Mutating a nanobody against bacterial probable cold shock protein A

The target was probable cold shock protein A, from bacteria: MAQGIVKWFNSEKGFGFIEPEEGGADVIVHYTSIEGNGFRTLEENQRVEFDVVSGDRGLQARNVRLV

The starting nanobody, numbered sequentially rather than by an antibody scheme, was: QVQLQESGGGLVQAGGSLRLSCAASGNTSSLTIMGWYRQAPGKERELVASITSFGFTSYADSVKGRFTISRDNAKNTVYLQMNSLKPEDTAVYYCAAMRVKRTGTTGRYESRKVYWGQGTQVTVSS

The predicted pose of the binder on its target:
Amino acid sequence: MAQGIVKWFNSEKGFGFIEPEEGGADVIVHYTSIEGNGFRTLEENQRVEFDVVSGDRGLQARNVRLV
Amino acid sequence: QVQLQESGGGLVQAGGSLRLSCAASGNTSSLTIMGWYRQAPGKERELVASITSFGFTSYADSVKGRFTISRDNAKNTVYLQMNSLKPEDTAVYYCAAMRVKRTGTTGRYESRKVYWGQGTQVTVSS
Repeated sequence: MAQGIVKWFNSEKGFGFIEPEEGGADVIVHYTSIEGNGFRTLEENQRVEFDVVSGDRGLQARNVRLV
Repeated sequence: QVQLQESGGGLVQAGGSLRLSCAASGNTSSLTIMGWYRQAPGKERELVASITSFGFTSYADSVKGRFTISRDNAKNTVYLQMNSLKPEDTAVYYCAAMRVKRTGTTGRYESRKVYWGQGTQVTVSS
């Protein structure tokens, strides 16, 4: 379980990037990995908690939620 | 301004089906995400289903496999097909639409505004 700040998120394309708090490469977030009761979007500068998994195109976020 | 008008609610027996419609009118540009929320008495409003202008969908776990959201961009209309209805689906269903405008020099900042319909009652009797 990691924390980070949303770098940007494109609501139309359904993906964006999270800058991890502890440093390292940015983590891609897909809209399907966003938890919550509302539209699956994120805003720039939102603090989030997430799991990190390795994927074909680098690090991916899972179980993303606002903190 | 955007106006959202729901229709298709009503009373149905458990196991039955209903199809909700929501037509958007007014300034409908950049309605990037449309969807349905519901609120049962004494509960918080929750997202039921959403669909983006690119056709990407999301569903609440409680409705997956039973509900299907679709969107007709030419008519600015979103639909919710509700099958295998249960008494637990009883709620006021609200259409919602989110306008997204990207701003700033690179277009990375998103400005967002959510518009709501007045709601339509769905009642599922046992």

Every structure and outcome here was computed, so the verdicts reflect predictions and not measured binding.

The first mutant was R112G. In the starting nanobody, the initial reference, this CDR3 arginine formed a salt bridge with target E43, lay against it, and hydrogen bonded to target S11 and the L42 backbone. The mutant was inferior by the score. It had no reliably modelled binding mode, probably because glycine offered neither the charge nor the reach to link those loops.

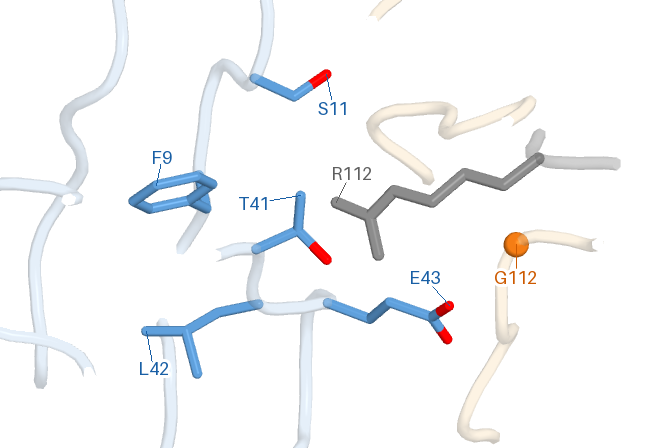
R112G beside target S11, L42 and E43, with the old side chain in gray, the new one in orange and target residues in blue. The close-ups each come from a single predicted structure, whose polar contacts are dashed; the text follows the consensus of the predictions, so the two can differ.

F56A replaced a CDR2 phenylalanine that rested against target K13 and Y31. Predicted affinity was lower, and the nanobody could not be placed with confidence. A methyl group was presumably too small to cover the lysine's hydrocarbon stem and the tyrosine ring.

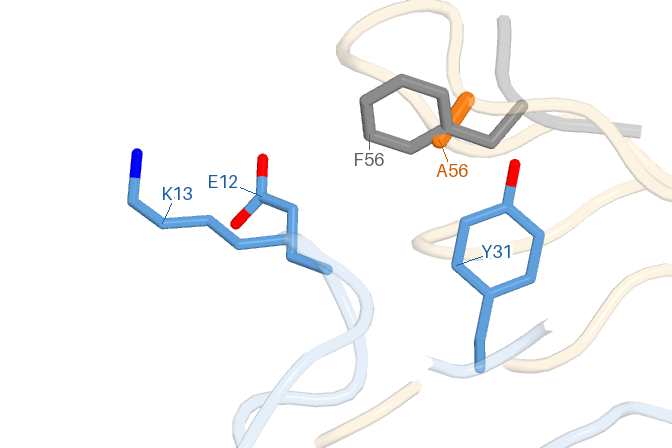
F56A with target E12, K13 and Y31.

S58G + A97E changed a CDR2 serine that hydrogen bonded to target R40 and a CDR3 alanine that only grazed target F39. The pair was inferior by the score and gave no trustworthy complex. Losing the hydroxyl or putting a charge near a hydrophobic ring could each have hurt, but the effects were not separated.

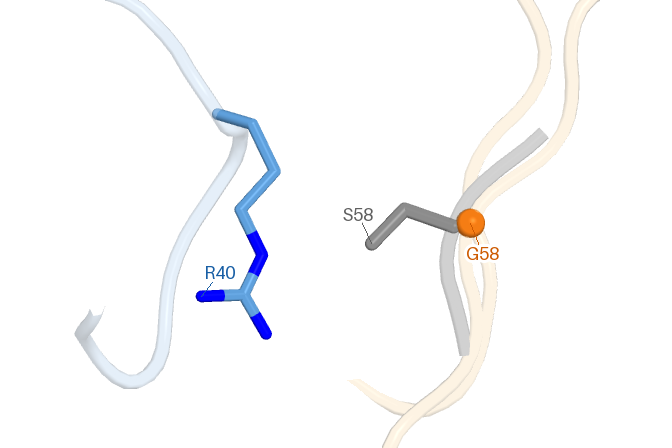
S58G near target R40, overlaid on the reference pose.

V100S altered a CDR3 valine at the edge of contact with target S11. Predicted affinity was about the same, and the reference stayed. The serine was equally peripheral. Elsewhere, nanobody T52 gained packing and a hydrogen bond with target E12, while nanobody R102 lost its salt bridge to that glutamate and nanobody R112 its hydrogen bond to target S11. These shifts may have offset each other.

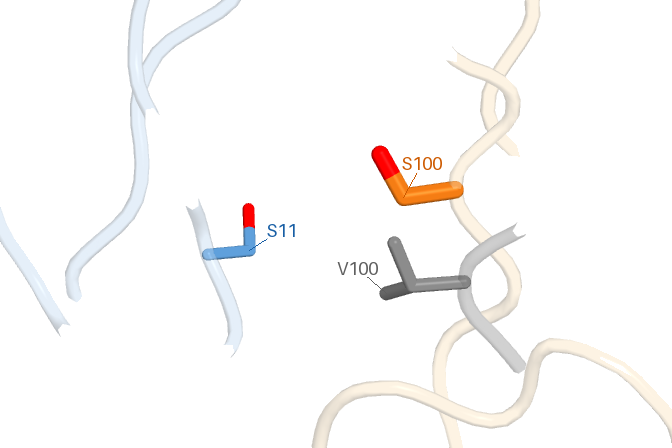
V100S next to target S11.

F56I put a branched aliphatic side chain in place of the ring lying on target K13 and Y31. It was roughly level by the score and was not kept. Isoleucine preserved those contacts, and nanobody T52 gained a hydrogen bond to the target E12 backbone. Set beside alanine, this suggested that the site needed hydrophobic bulk but not necessarily a ring.

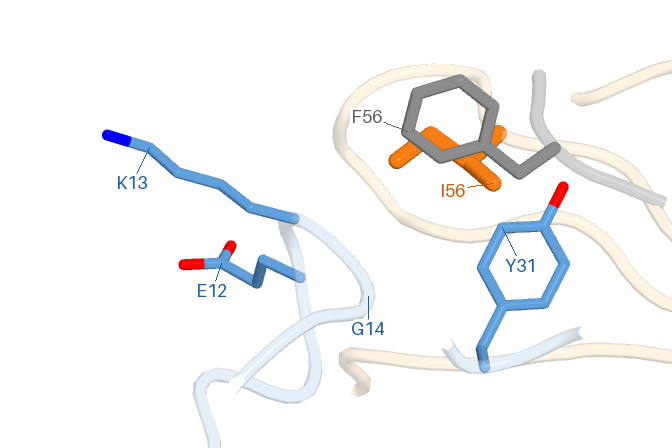
F56I among target E12, K13, G14 and Y31.

T57S + E110L involved two loops. The backbone of CDR2 T57 hydrogen bonded to target Y31, while CDR3 E110 sat against target N10 and S11, hydrogen bonding to the latter's side chain and backbone. Predicted affinity was lower, with the binding geometry left uncertain. Leucine's inability to replace the glutamate's polar contacts was a plausible cause, though the lost threonine methyl could also have mattered.

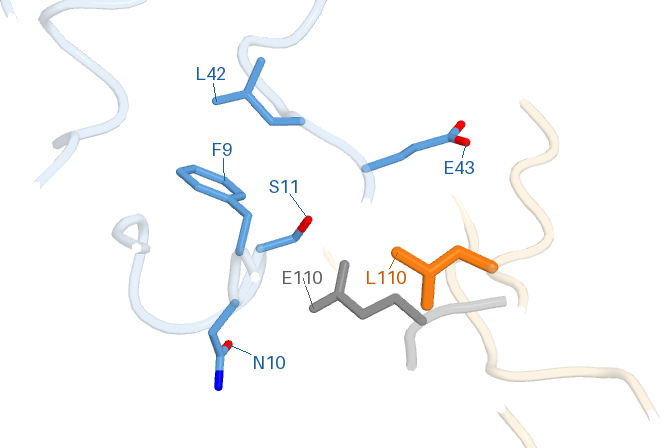
E110L with target F9, N10 and S11.

I33S made a small polar residue of the CDR1 isoleucine that leaned on target F39. This mutant was inferior by the score. No dependable pose emerged, and the likely problem was the loss of nonpolar cover for the phenyl ring.

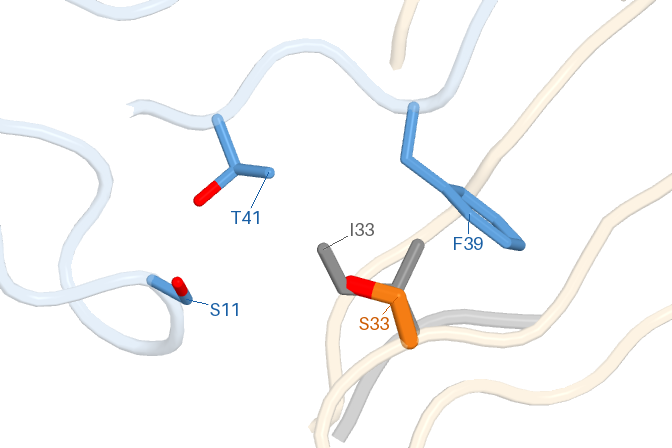
I33S near target S11, F39 and T41.

T32A + R108H changed a CDR1 threonine in contact with target E12 and a CDR3 arginine that just brushed target E44. The pair was superior by the score and became the reference. A32 still touched target E12, H108 lay against target W8, and nanobody T52 now packed against target E12 and hydrogen bonded to its backbone. The histidine-tryptophan contact may have helped, or the smaller alanine may have let CDR2 settle, but neither mutation was tested alone.

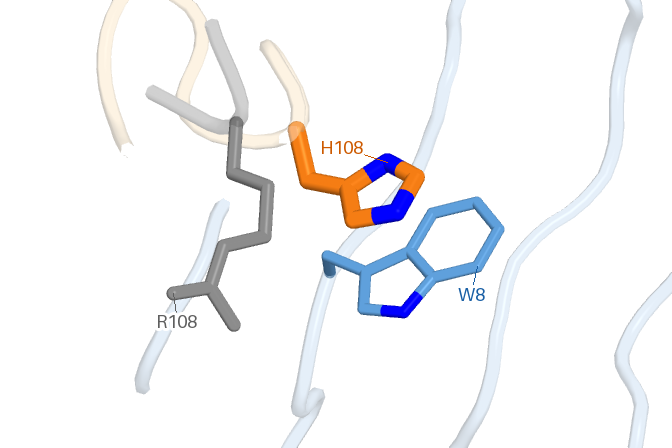
R108H alongside target W8.

F56L, made on this new background, exchanged the phenylalanine against target K13 and Y31 for leucine. Predicted affinity was higher, and the mutation was carried forward. Leucine had the same partners, so the contacts alone did not explain the gain. Its shape may have fitted better than a flat ring or a beta-branched isoleucine, although isoleucine had been tried on the earlier background.

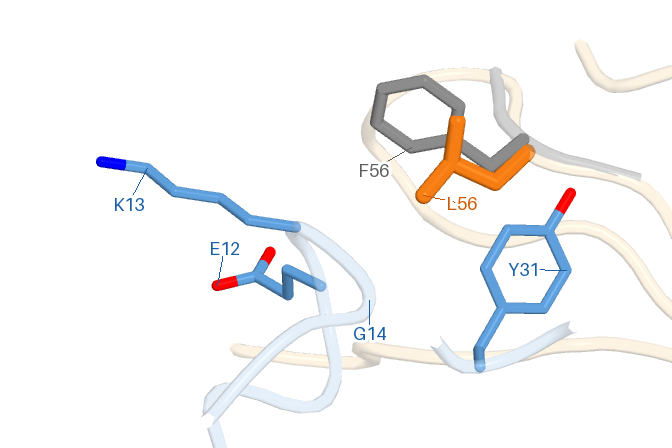
F56L with target E12, K13, G14 and Y31.

S58L replaced the CDR2 serine, which in the current reference hardly reached target R40. The mutant was superior by the score and took over as the reference. L58 packed against both Y31 and R40 of the target, and nanobody M98 regained contact with target T41. Arginine has a hydrocarbon stretch below its charged tip, which together with the tyrosine ring probably made a good surface for leucine.

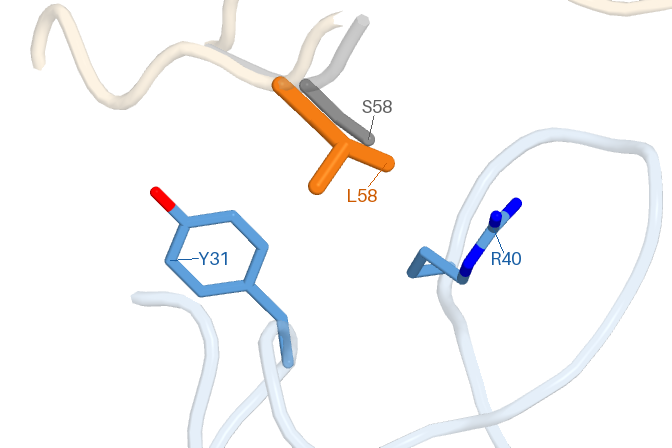
S58L with target Y31 and R40.

A96L enlarged a CDR3 alanine that sat directly against target F39. Predicted affinity was far lower, and no convincing complex was modelled. Nanobody I33, Y37, L47, S50 and M98 also lined this site, so the extra bulk likely took up space the target's ring needed.

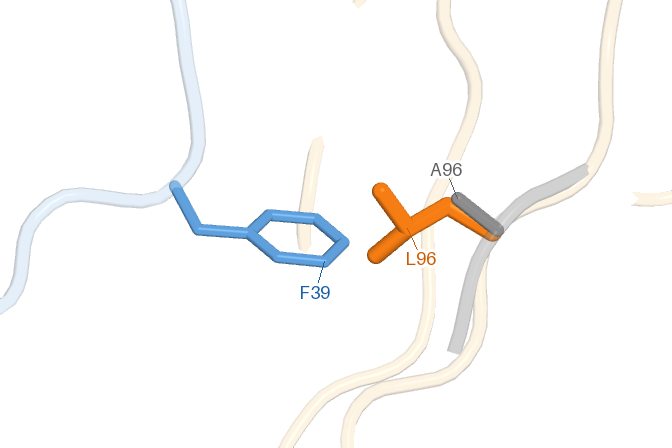
A96L near target F39, superimposed on the reference pose.

T52N swapped the CDR2 threonine that packed against target E12 and hydrogen bonded to its backbone. By the score it was greatly inferior. Asparagine kept the hydrogen bond but not the packing, nanobody S53 lost its hydrogen bond to target E12, and nanobody L56 came away from target K13. Threonine's compact, branched shape seemed to help seat the surrounding loop.

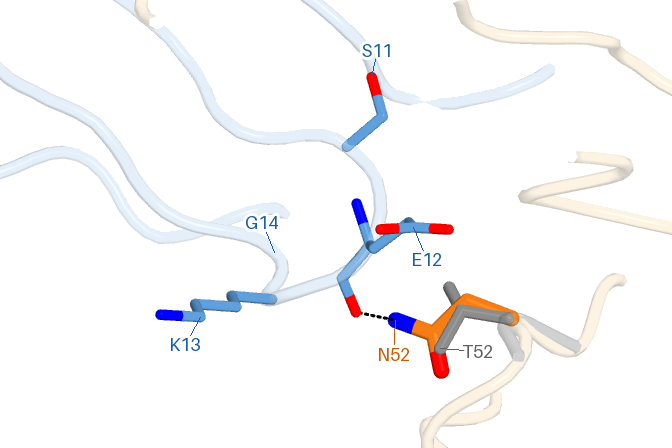
T52N beside target S11, E12, K13 and G14.

L56P put proline where leucine had contacted target K13 and Y31. Predicted affinity was lower than for the reference. Proline still met the tyrosine but no longer the lysine, probably for lack of reach, and its constrained backbone may have added to the cost.

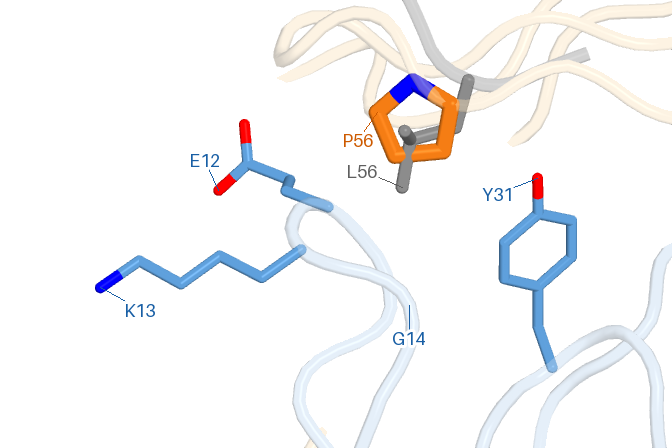
L56P near target E12, K13, G14 and Y31.

V100Y placed a large aromatic residue at the CDR3 position that skimmed target S11. The result was inferior by the score. Tyrosine made no more contact than valine had, while nanobody A32 left target E12 and nanobody R102 lost its hydrogen bond to target N10 and its salt bridge to target E12. Since serine had been tolerated here, the added bulk may have displaced neighbors without contributing anything itself.

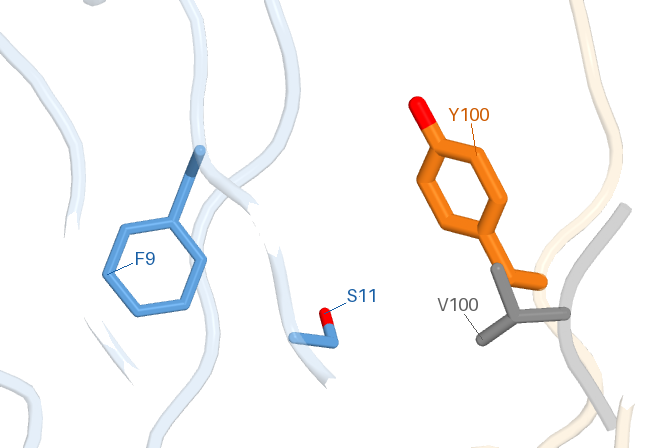
V100Y with target F9 and S11.

S50D + M98D introduced aspartates in CDR2 and CDR3. Both original residues touched target F39, and the methionine also reached target T41. Predicted affinity was much lower, with no credible pose. Burying carboxylates around a phenyl ring means stripping away their water without supplying a partner, which probably explained the drop, though the share of each mutation was unknown.

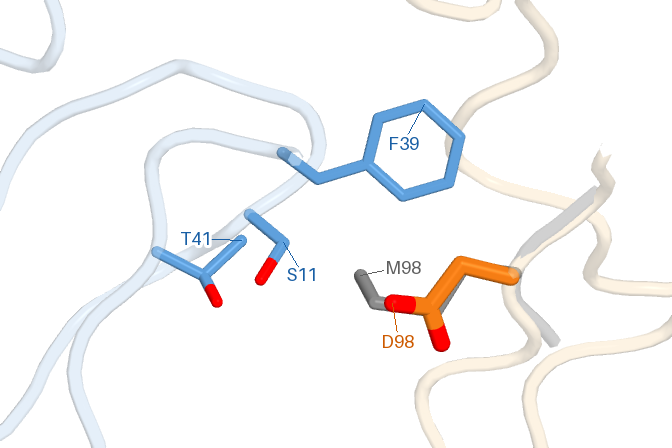
M98D laid onto the reference pose, with target S11, F39 and T41.

Y109H changed a CDR3 tyrosine resting on target E44. Predicted affinity was essentially unchanged, so the reference was retained. Histidine hydrogen bonded to that glutamate, but the backbone hydrogen bond between nanobody L47 and target N37 disappeared, as did packing of nanobody M98 and R112 against target T41 and E43, respectively. The gain and losses apparently balanced.

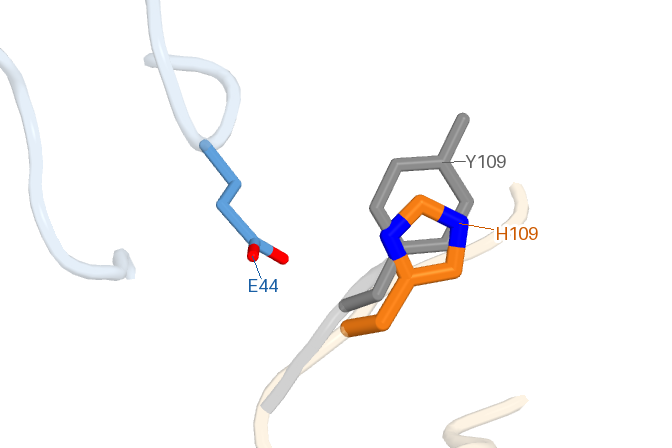
Y109H next to target E44.

L56G + Y109W removed the side chain lying on target K13 and Y31 and enlarged the ring on target E44. This combination was inferior by the score. W109 kept the packing and added a hydrogen bond from its backbone to target E44, and nanobody R112 gained contact with target T41. However, G56 scarcely met target Y31, and target E12 lost its contacts with nanobody T52 and its salt bridge with nanobody R102. A loosened CDR2 would fit the earlier alanine and proline results, but the tryptophan's effect was not isolated.

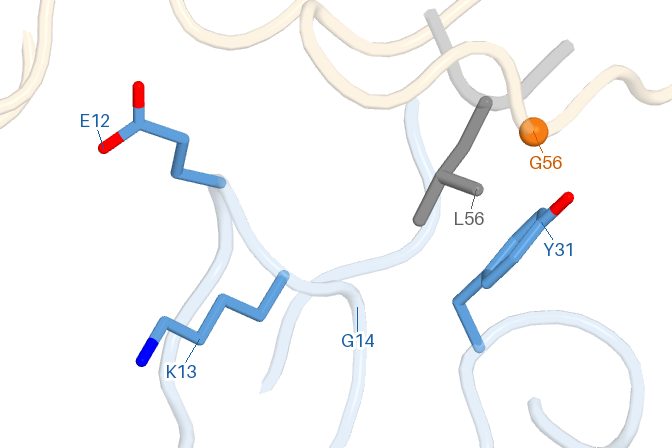
L56G with target E12, K13, G14 and Y31.

M98L substituted leucine for the CDR3 methionine against target F39 and T41. Predicted affinity was higher, making this the reference. Leucine kept the same partners and nanobody S53 gained packing against target E12. Meanwhile nanobody A32 lost contact with that glutamate, and nanobody R102 gave up its bonds to target N10 and E12. A less flexible hydrophobic side chain may have fitted the site more neatly. V100Y had lost the same contacts, so those losses alone evidently did not decide the outcome.

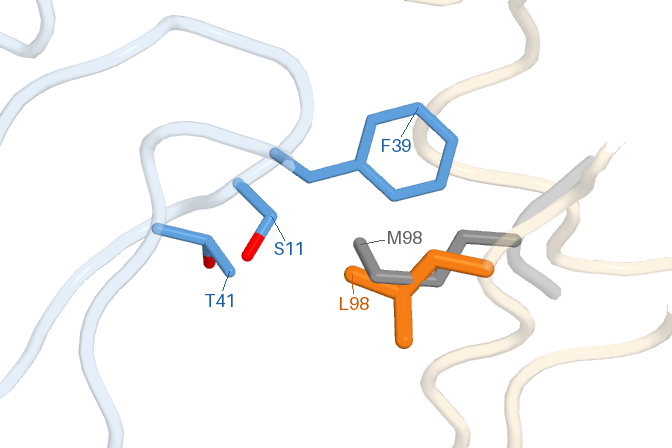
M98L among target S11, F39 and T41.

I33L + L98I exchanged two residues for their isomers. Both had contacted target F39, and L98 also touched target T41. The mutant was far inferior by the score. L33 spread across target S11, F39 and T41, while I98 kept only F39. Nanobody A32 and R102 recovered their earlier contacts, but nanobody S53 lost packing against target E12 and nanobody R112 lost a hydrogen bond to target T41. With size and hydrophobicity nearly constant, branching at one or both positions was the likely cause.

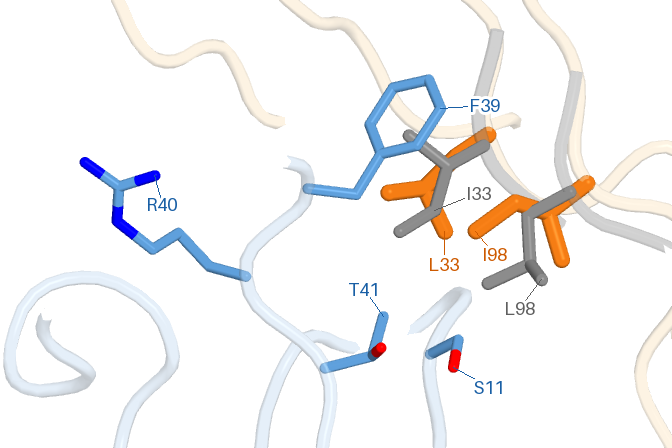
I33L + L98I with target S11, F39, R40 and T41.

The best design overall carried T32A + F56L + S58L + M98L + R108H. It had a confidently modelled interface and far higher predicted affinity than the starting nanobody.

Its sequence was: QVQLQESGGGLVQAGGSLRLSCAASGNTSSLAIMGWYRQAPGKERELVASITSFGLTLYADSVKGRFTISRDNAKNTVYLQMNSLKPEDTAVYYCAALRVKRTGTTGHYESRKVYWGQGTQVTVSS

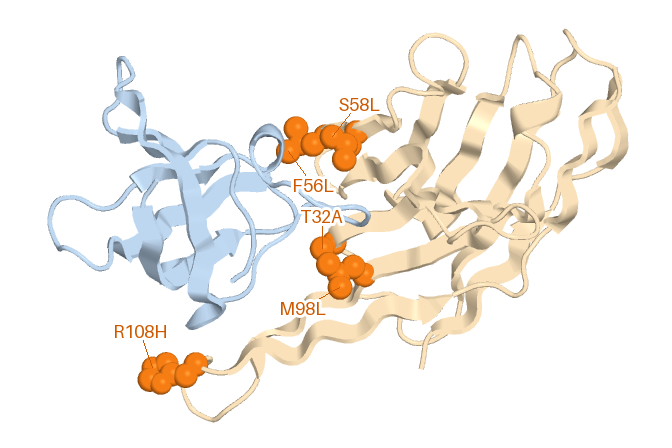
The whole final complex, with the target in pale blue, the nanobody in pale orange and side chains that differ from the start as orange spheres.

Taken together, the predictions favored a closely fitted, uncharged pocket for target F39, built from nanobody I33, Y37, L47, S50, A96 and L98. The preferred combination had a hydrophobic isoleucine at 33, a small side chain at 96 and leucine at 98. In CDR2 they favored T52 and the hydrogen-bonding S53 against target E12, with leucines at 56 and 58 covering target Y31 and, most likely, the nonpolar parts of target K13 and R40. In CDR3 they favored keeping the long, polar R112 near target S11, T41, L42 and E43. A32 and H108 were supported only as a pair, while serine at 100 and histidine at 109 made little difference.

The predictions argued against extra bulk at nanobody positions 96 and 100, serine at 33, asparagine at 52, a short side chain or proline at 56, and glycine at 112. On the evidence of paired mutations, they also disfavored acidic residues or rearranged branching around target F39, where shape appeared to matter as well as hydrophobicity.